The target was an SH3b domain-containing protein from Hyphomicrobiales, with the sequence: MRTGPSGLPLPRFVSLKSDRINLRGGPGQDYQVEWIYNREGLPVEIVAEYDNWRRIRDSEGDEGWVFHSLLSGRRTALITPWIRDKETRAELHRSASNTAKPTAILEPNVLVDVRECDGSWCRVRVQDVEGWIEQERLWGVYPGETIRP

Its binding site combined two exposed strand edges with an acidic cluster beside aromatic side chains, and was bordered by arginine-bearing loops. No experimental measurements entered this work: all structures and outcomes were computational predictions.

The starting design was a 72-residue minibinder: MKIVKDLPKILLEGKEGMKVEIIELEGQKYYVIFDPDNDGKIVVVVSVDPNDKKVPLKTVEKLQKVVKEILQ

In silico complex, binder last:
């Protein structure tokens, strides 16, 4: 296990606290803003820390620096963001099993709240639906990671 | 069985006093949420492409100019 200056694990998933967050080329307010994130709750991966700044990686593979207070330990994930066509869908199930009844169909890039993970399946919530989905279909949770409710 | 699509919260719920326009810029379309009572200050820019979760700062600056022109 690797830890950063904050004493927290590196890398680790966190989420964006607001729907307007500057992504900068370096760890400081003097560094140029290159991108603006526009989605509250978007999962990102912290890969480095410097002072009050965090280097993050997003699901598209882009990296940059964000001030630490703009990030939350709240766990979220994206449904199969590596899939570009909508014909590929993911199912939520009533329980952590492929034989359990499906409760919803999710398109790629749907943002979900991660409520718990058992190492292979996560219980997620989005809009008015909740259900279980395989961890391998999520960007925002590590393979084998457990997340307690 | 419900099909869940990715829609930003502000597009689903709105925000009191804000206007939404769809603006095309350099071949890309954006939902642009702005405050018409604050000189058209942009609050949120969301790409119509659901796979784009962020926008370049320069794109937001260009969109800000377009919104201000619309309001004049």
């Amino acid at each position: 296990m690797r830890t950063g200056p904050s004493g927290l694990p590196l890398p680790r998933f966190v989420s964006l606290k607001s729907d307007r967050i500057n992504l900068r080329g370096g760890p400081g307010q003097d560094y140029q803003v290159e991108w603006i994130y526009n989605r509250e709750g978007l999962p990102v991966e912290i890969v480095a820390e410097y002072d009050n700044w965090r280097r993050i990686r997003d699901s598209e593979g882009d990296e940059g620096w964000v001030f630490h207070s703009l990030l939350s330990g709240r766990r979220t994930a994206l449904i199969t963001p590596w899939i570009r066509d909508k014909e590929t869908r993911a199912e939520l199930h009533r329980s952590a099993s492929n034989t359990a009844k499906p409760t919803a169909i999710l398109e790629p890039n749907v943002l979900v709240d991660v409520r718990e993970c058992d190492g292979s399946w996560c219980r997620v919530r989005v809009q008015d639906v909740e259900g279980w989905i395989e961890q391998e279909r999520l960007w925002g949770v590590y393979p084998g990671e457990t997340i307690r409710p | 069985m419900k099909i869940v699509k990715d829609l930003p919260k502000i597009l689903l719920e709105g925000k009191e006093g804000m206007k939404v326009e769809i603006i095309e810029l350099e071949g890309q379309k954006y939902y642009v949420i702005f405050d018409p009572d604050n000189d058209g200050k942009i609050v949120v820019v969301v790409s119509v492409d659901p796979n784009d979760k962020k926008v370049p700062l320069k794109t937001v600056e260009k969109l800000q100019k377009v919104v201000k022109e619309i309001l004049q």

The binder's N-terminus paired with the backbone of target I105 and E107, while binder residues 53–57 ran along target E34–N38. Each variant was compared with the parent, the best design up to that point. All mutations were in the binder.

## Variant 1

K53->N replaced a loop lysine that paired with the backbone of target N38 and lay against L42 and N109, near the positive R39. The variant scored far above the start and became the parent. The asparagine kept the backbone pairing and hydrogen-bonded to target R39 and N109, while binder D49 gained a salt bridge to target R84. Exchanging charge repulsion for a hydrogen bond probably contributed.

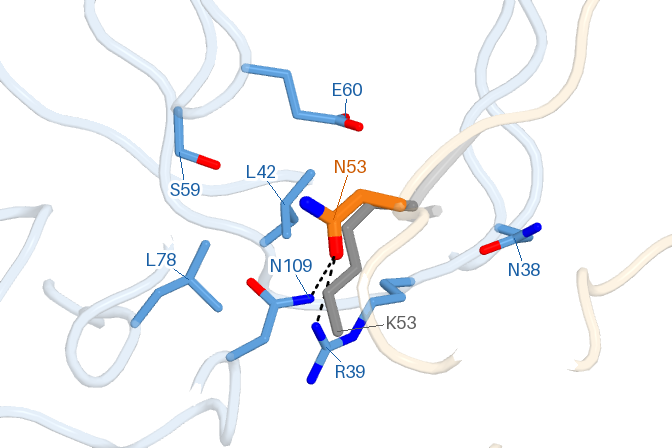
K53->N near target N38, R39 and N109, with the old side chain gray, the new one orange and target residues blue. In every panel, a dashed line is a polar contact in that particular model; the discussion ignores those that don't recur across predictions.

## Variant 2

In K54->R + L57->R, the original lysine rested on target W35 and Y37 and formed salt bridges with D58, E60 and D62; the leucine touched target V33 and bonded to the E34 backbone. The pair came out far behind in the prediction. Both arginines preserved these interactions and added others, so the contacts did not explain the loss.

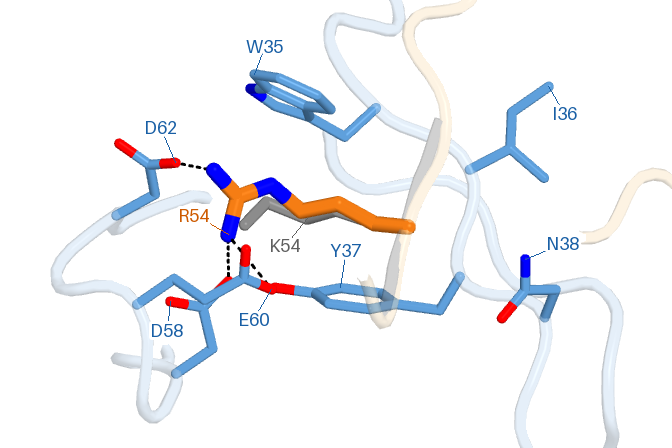
K54->R among target W35, Y37, D58, E60 and D62.

## Variant 3

K5->G + N53->K altered a loop residue contacting target E107 and Q127, and the asparagine bonded to target R39. The combination was predicted to diminish binding greatly. Glycine made little contact, and the lysine lost the bonds to target N38 and R39. Either mutation could have been responsible.

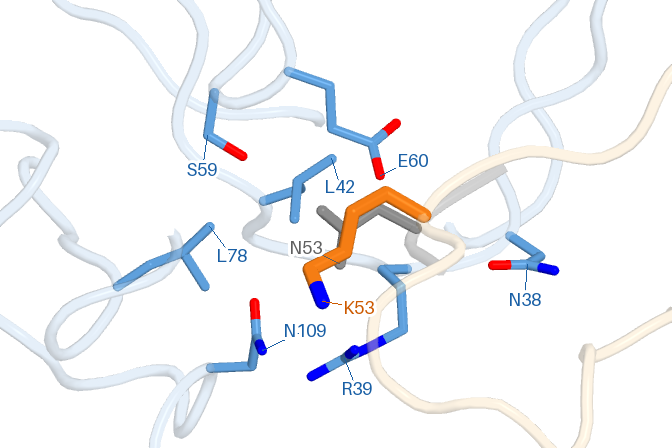
N53->K beside target N38, R39, L42 and L78.

## Variant 4

K54->A + V55->I + L57->F changed the lysine in the acidic cluster and the residues paired with target I36 and E34. This variant scored far below the parent. It could not be placed reliably on the target; losing the lysine's charge was a plausible cause, though not an isolated one.

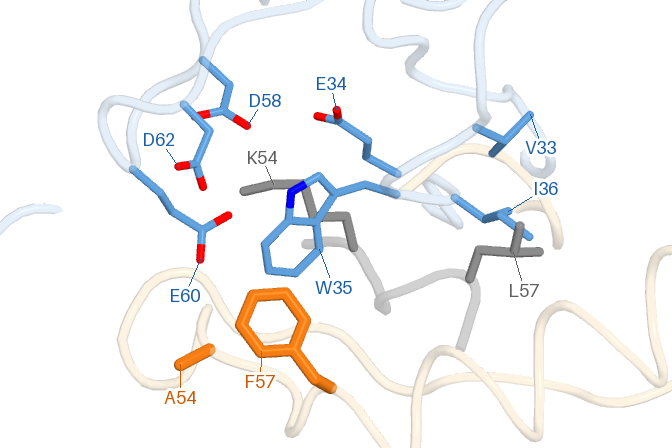
K54->A and L57->F superimposed on the parent's pose, near target V33, W35 and D62.

## Variant 5

N51->K lengthened a loop residue that touched target R84 and bonded to its backbone. It was predicted to be neutral and was not kept. Lysine preserved those contacts and also reached the backbone of target I83, suggesting a tolerant position.

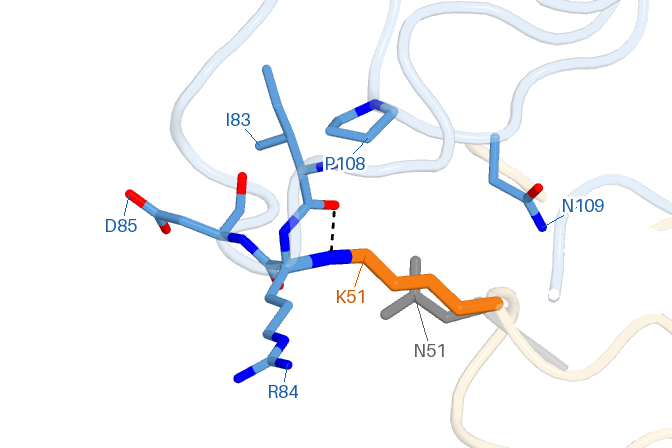
N51->K next to target I83 and R84.

## Variant 6

P56->L + L57->W enlarged the residues lying against target W35 and V33, respectively. The variant came out behind in the prediction. Leucine still touched target W35, and tryptophan spread onto E34 and I36. The added bulk brought no net benefit, for reasons the contacts left unclear.

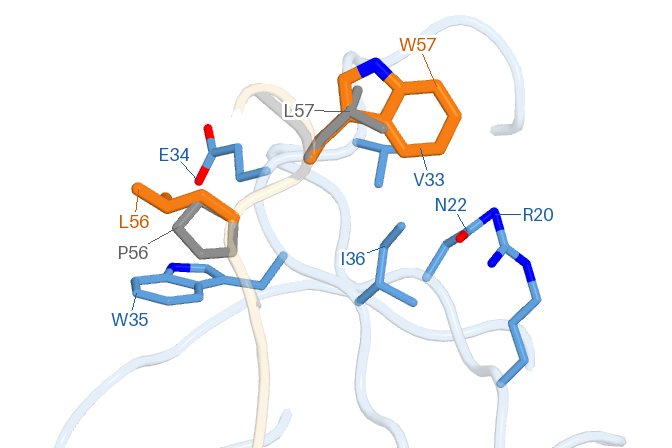
P56->L and L57->W along target V33, E34, W35 and I36.

## Variant 7

M1->V + K9->R + P56->K replaced a methionine covering target P102–I105, a lysine grazing E40 and the proline on W35. The variant scored about level with the parent, which was retained. Valine covered only target A104 and I105, arginine bonded to N38 but approached the positive R39, and lysine stayed on W35. Small gains and losses may have cancelled.

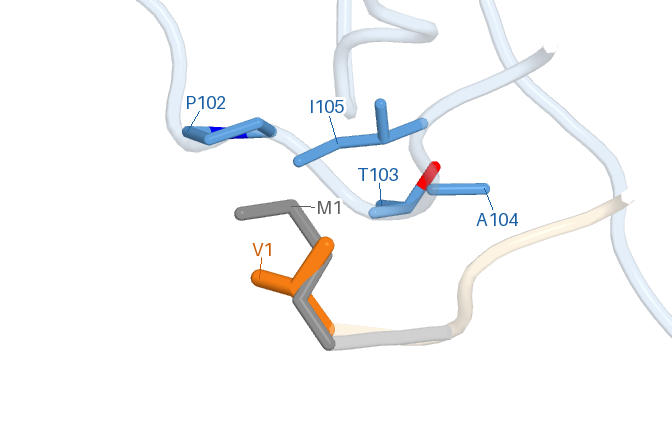
M1->V against target P102, T103, A104 and I105.

## Variant 8

D49->A + V55->N affected the salt bridge to target R84 and the strand residue paired with target I36. Together they were predicted to be strongly deleterious. No dependable model of the complex emerged. The missing charge or asparagine's weaker preference for strands might have been responsible.

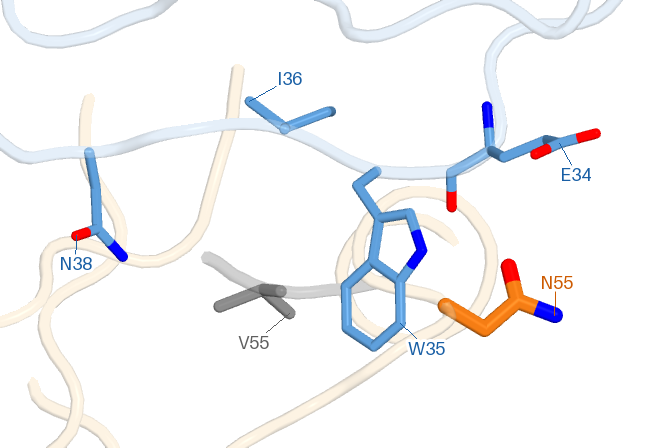
V55->N overlaid on the parent's pose beside target W35 and I36.

## Variant 9

In D6->N + V44->N, the aspartate had formed a salt bridge with target R39 and contacted V110 and L111, whereas the strand valine had no consistent partner. The pair was predicted to boost binding and was carried forward. Binder N6 hydrogen-bonded to target R39 and, through its backbone, to E107; binder N44 reached the backbone of target D19. The new bonds may have outweighed the lost salt bridge, although neither mutation was tested alone.

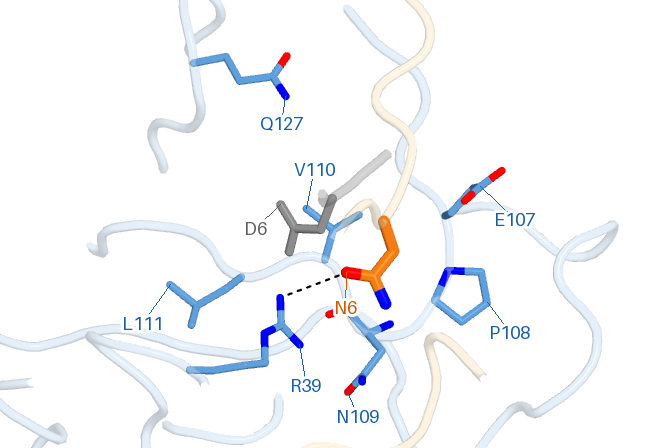
D6->N near target R39, E107, N109 and V110.

## Variant 10

N6->L + V46->T + K54->W replaced the asparagine bonded to target R39, a valine against N38 and the lysine in the acidic cluster. The result fell far behind in the prediction, and its placement on the target was uncertain. Leucine and tryptophan could not reproduce the former polar pairings, which was a likely cause.

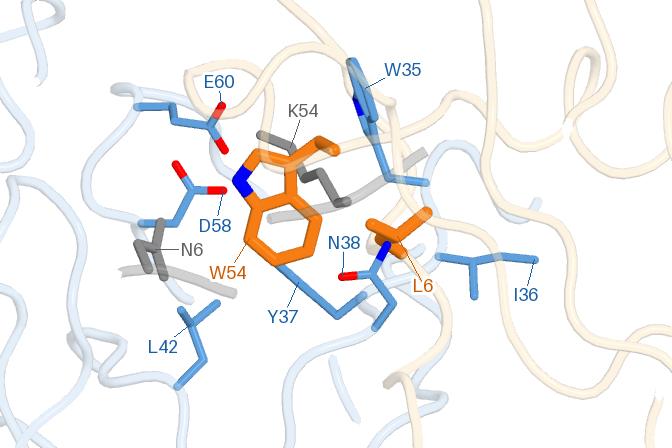
K54->W and N6->L laid onto the parent's pose, with target W35, Y37, D58 and E60.

## Variant 11

K5->H + L11->N + D52->K changed three loop residues: a lysine against target E107, a leucine without a regular partner and an aspartate near the similarly charged target E60. The variant scored above the parent and replaced it. Histidine hydrogen-bonded to target E107 and asparagine to D19, while the new lysine made only marginal contact. Added bonds and relief of repulsion could each have helped.

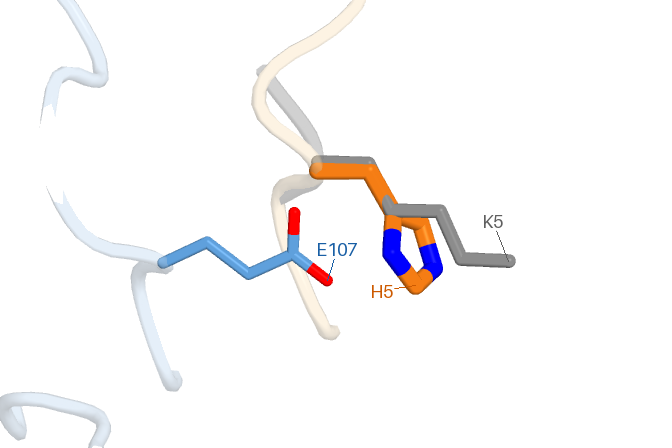
K5->H beside target E107.

## Variant 12

P56->T exchanged the strand proline resting on target W35. Predicted binding was essentially unchanged, and the parent stood. Threonine made the same contact, as leucine and lysine had, suggesting that it did not require the proline ring.

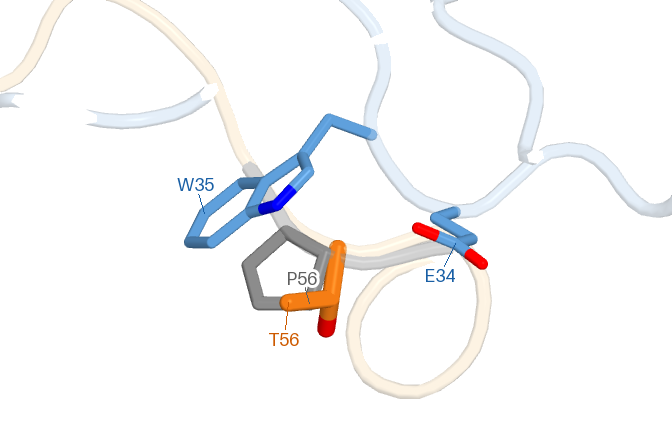
P56->T next to target E34 and W35.

## Variant 13

H5->E + N51->D placed acids where histidine had bonded to target E107 and asparagine had touched R84. The variant came out roughly even in the prediction and was set aside. Glutamate sat near the negative target E107, while aspartate formed a salt bridge with K86 and bonded to N109, perhaps offsetting that repulsion.

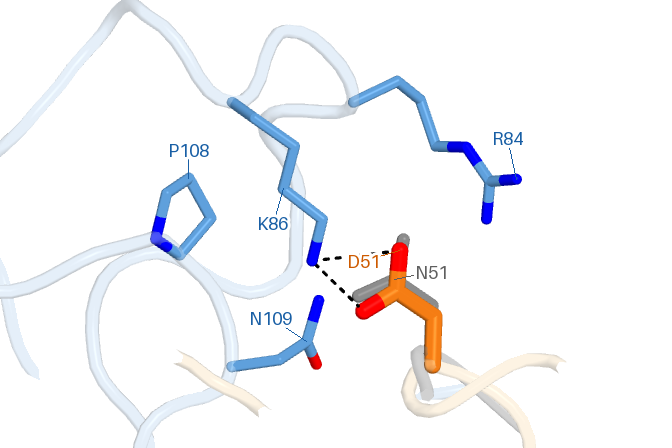
N51->D among target R84, K86 and N109.

## Variant 14

K54->R alone tested the lysine between the target's aromatic pair and acidic cluster. It was predicted to diminish binding. Arginine retained the salt bridges to target D58, E60 and D62, so no lost contact accounted for this. Its broad guanidinium group may have fitted less well than lysine's compact amine.

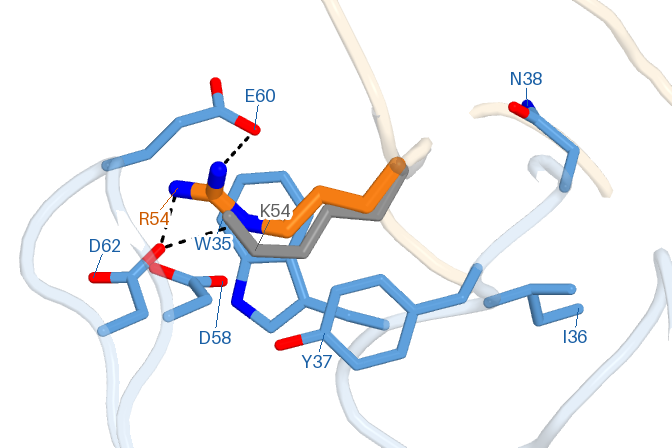
K54->R with target W35, Y37, D58, E60 and D62.

## Variant 15

V4->L + N53->K + P56->T altered a valine against target L106, V110 and V126, the asparagine now bonded to R39 and E60, and the proline on W35. The variant scored far below the parent. Leucine traded target V110 for V129, and lysine lost the bonds to R39 and E60. Earlier single mutations pointed to position 53 more than 56, though a cost at position 4 remained possible.

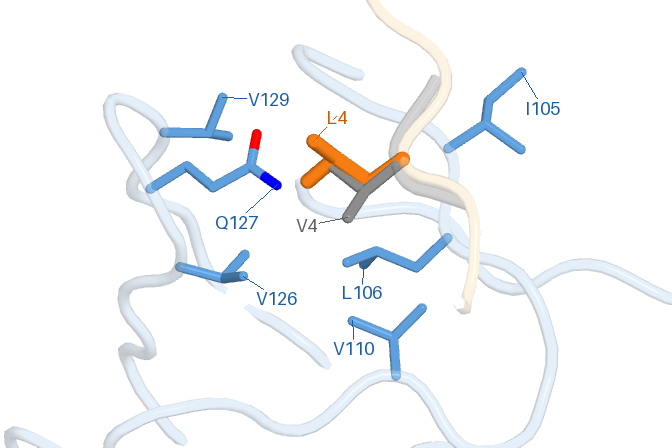
V4->L near target L106, V110, V126 and V129.

## Variant 16

I3->F + N44->T + K54->R changed an isoleucine brushing target R89 and I105, the asparagine bonded to D19, and the lysine in the acidic cluster. The set was predicted to be deleterious. Phenylalanine settled against target R89 and I105, but binder positions 11 and 44 lost their bonds to target D19. Arginine, unfavorable on its own despite intact salt bridges, may have sufficed to cause the decline.

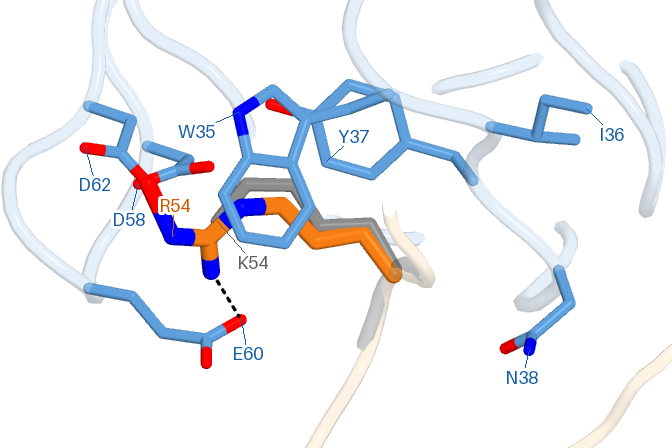
K54->R facing target W35, Y37, D58, E60 and D62.

## The final design and the target's preferences

Variant 11 was the best overall and scored far above the start, with a confidently predicted interface. It carried K5->H + D6->N + L11->N + V44->N + D52->K + K53->N, giving the sequence: MKIVHNLPKINLEGKEGMKVEIIELEGQKYYVIFDPDNDGKIVNVVSVDPNKNKVPLKTVEKLQKVVKEILQ

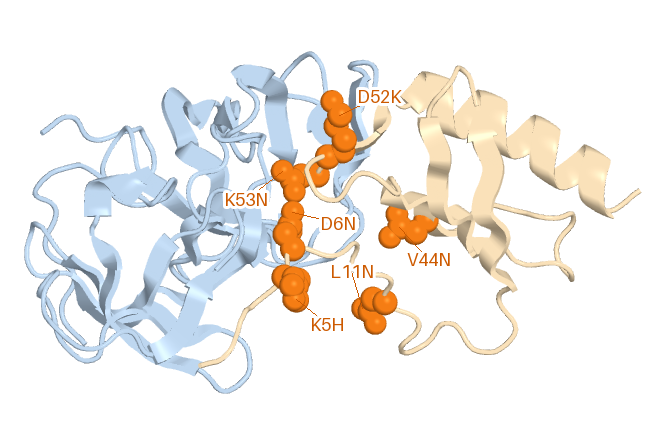
The final complex, with the target pale blue, the binder pale orange and side chains differing from the start as orange spheres.

The predictions favored a binder that paired with both target strand edges, through binder K2 and V4 on one side and N53, V55 and L57 on the other, with V4 also covering a hydrophobic patch. The clearest side-chain preferences were a short, neutral asparagine at 53, beside target R39, and lysine at 54, reaching past target W35 and Y37 into the acidic cluster. Hydrogen-bonding residues at binder positions 5, 6, 11 and 44, and replacement of the acid at 52, were favored in combination, while positions 51 and 56 tolerated some variety. The predictions argued against lysine at 53, against even arginine at 54 and, less certainly because other mutations accompanied them, against replacing binder V55 or enlarging L57.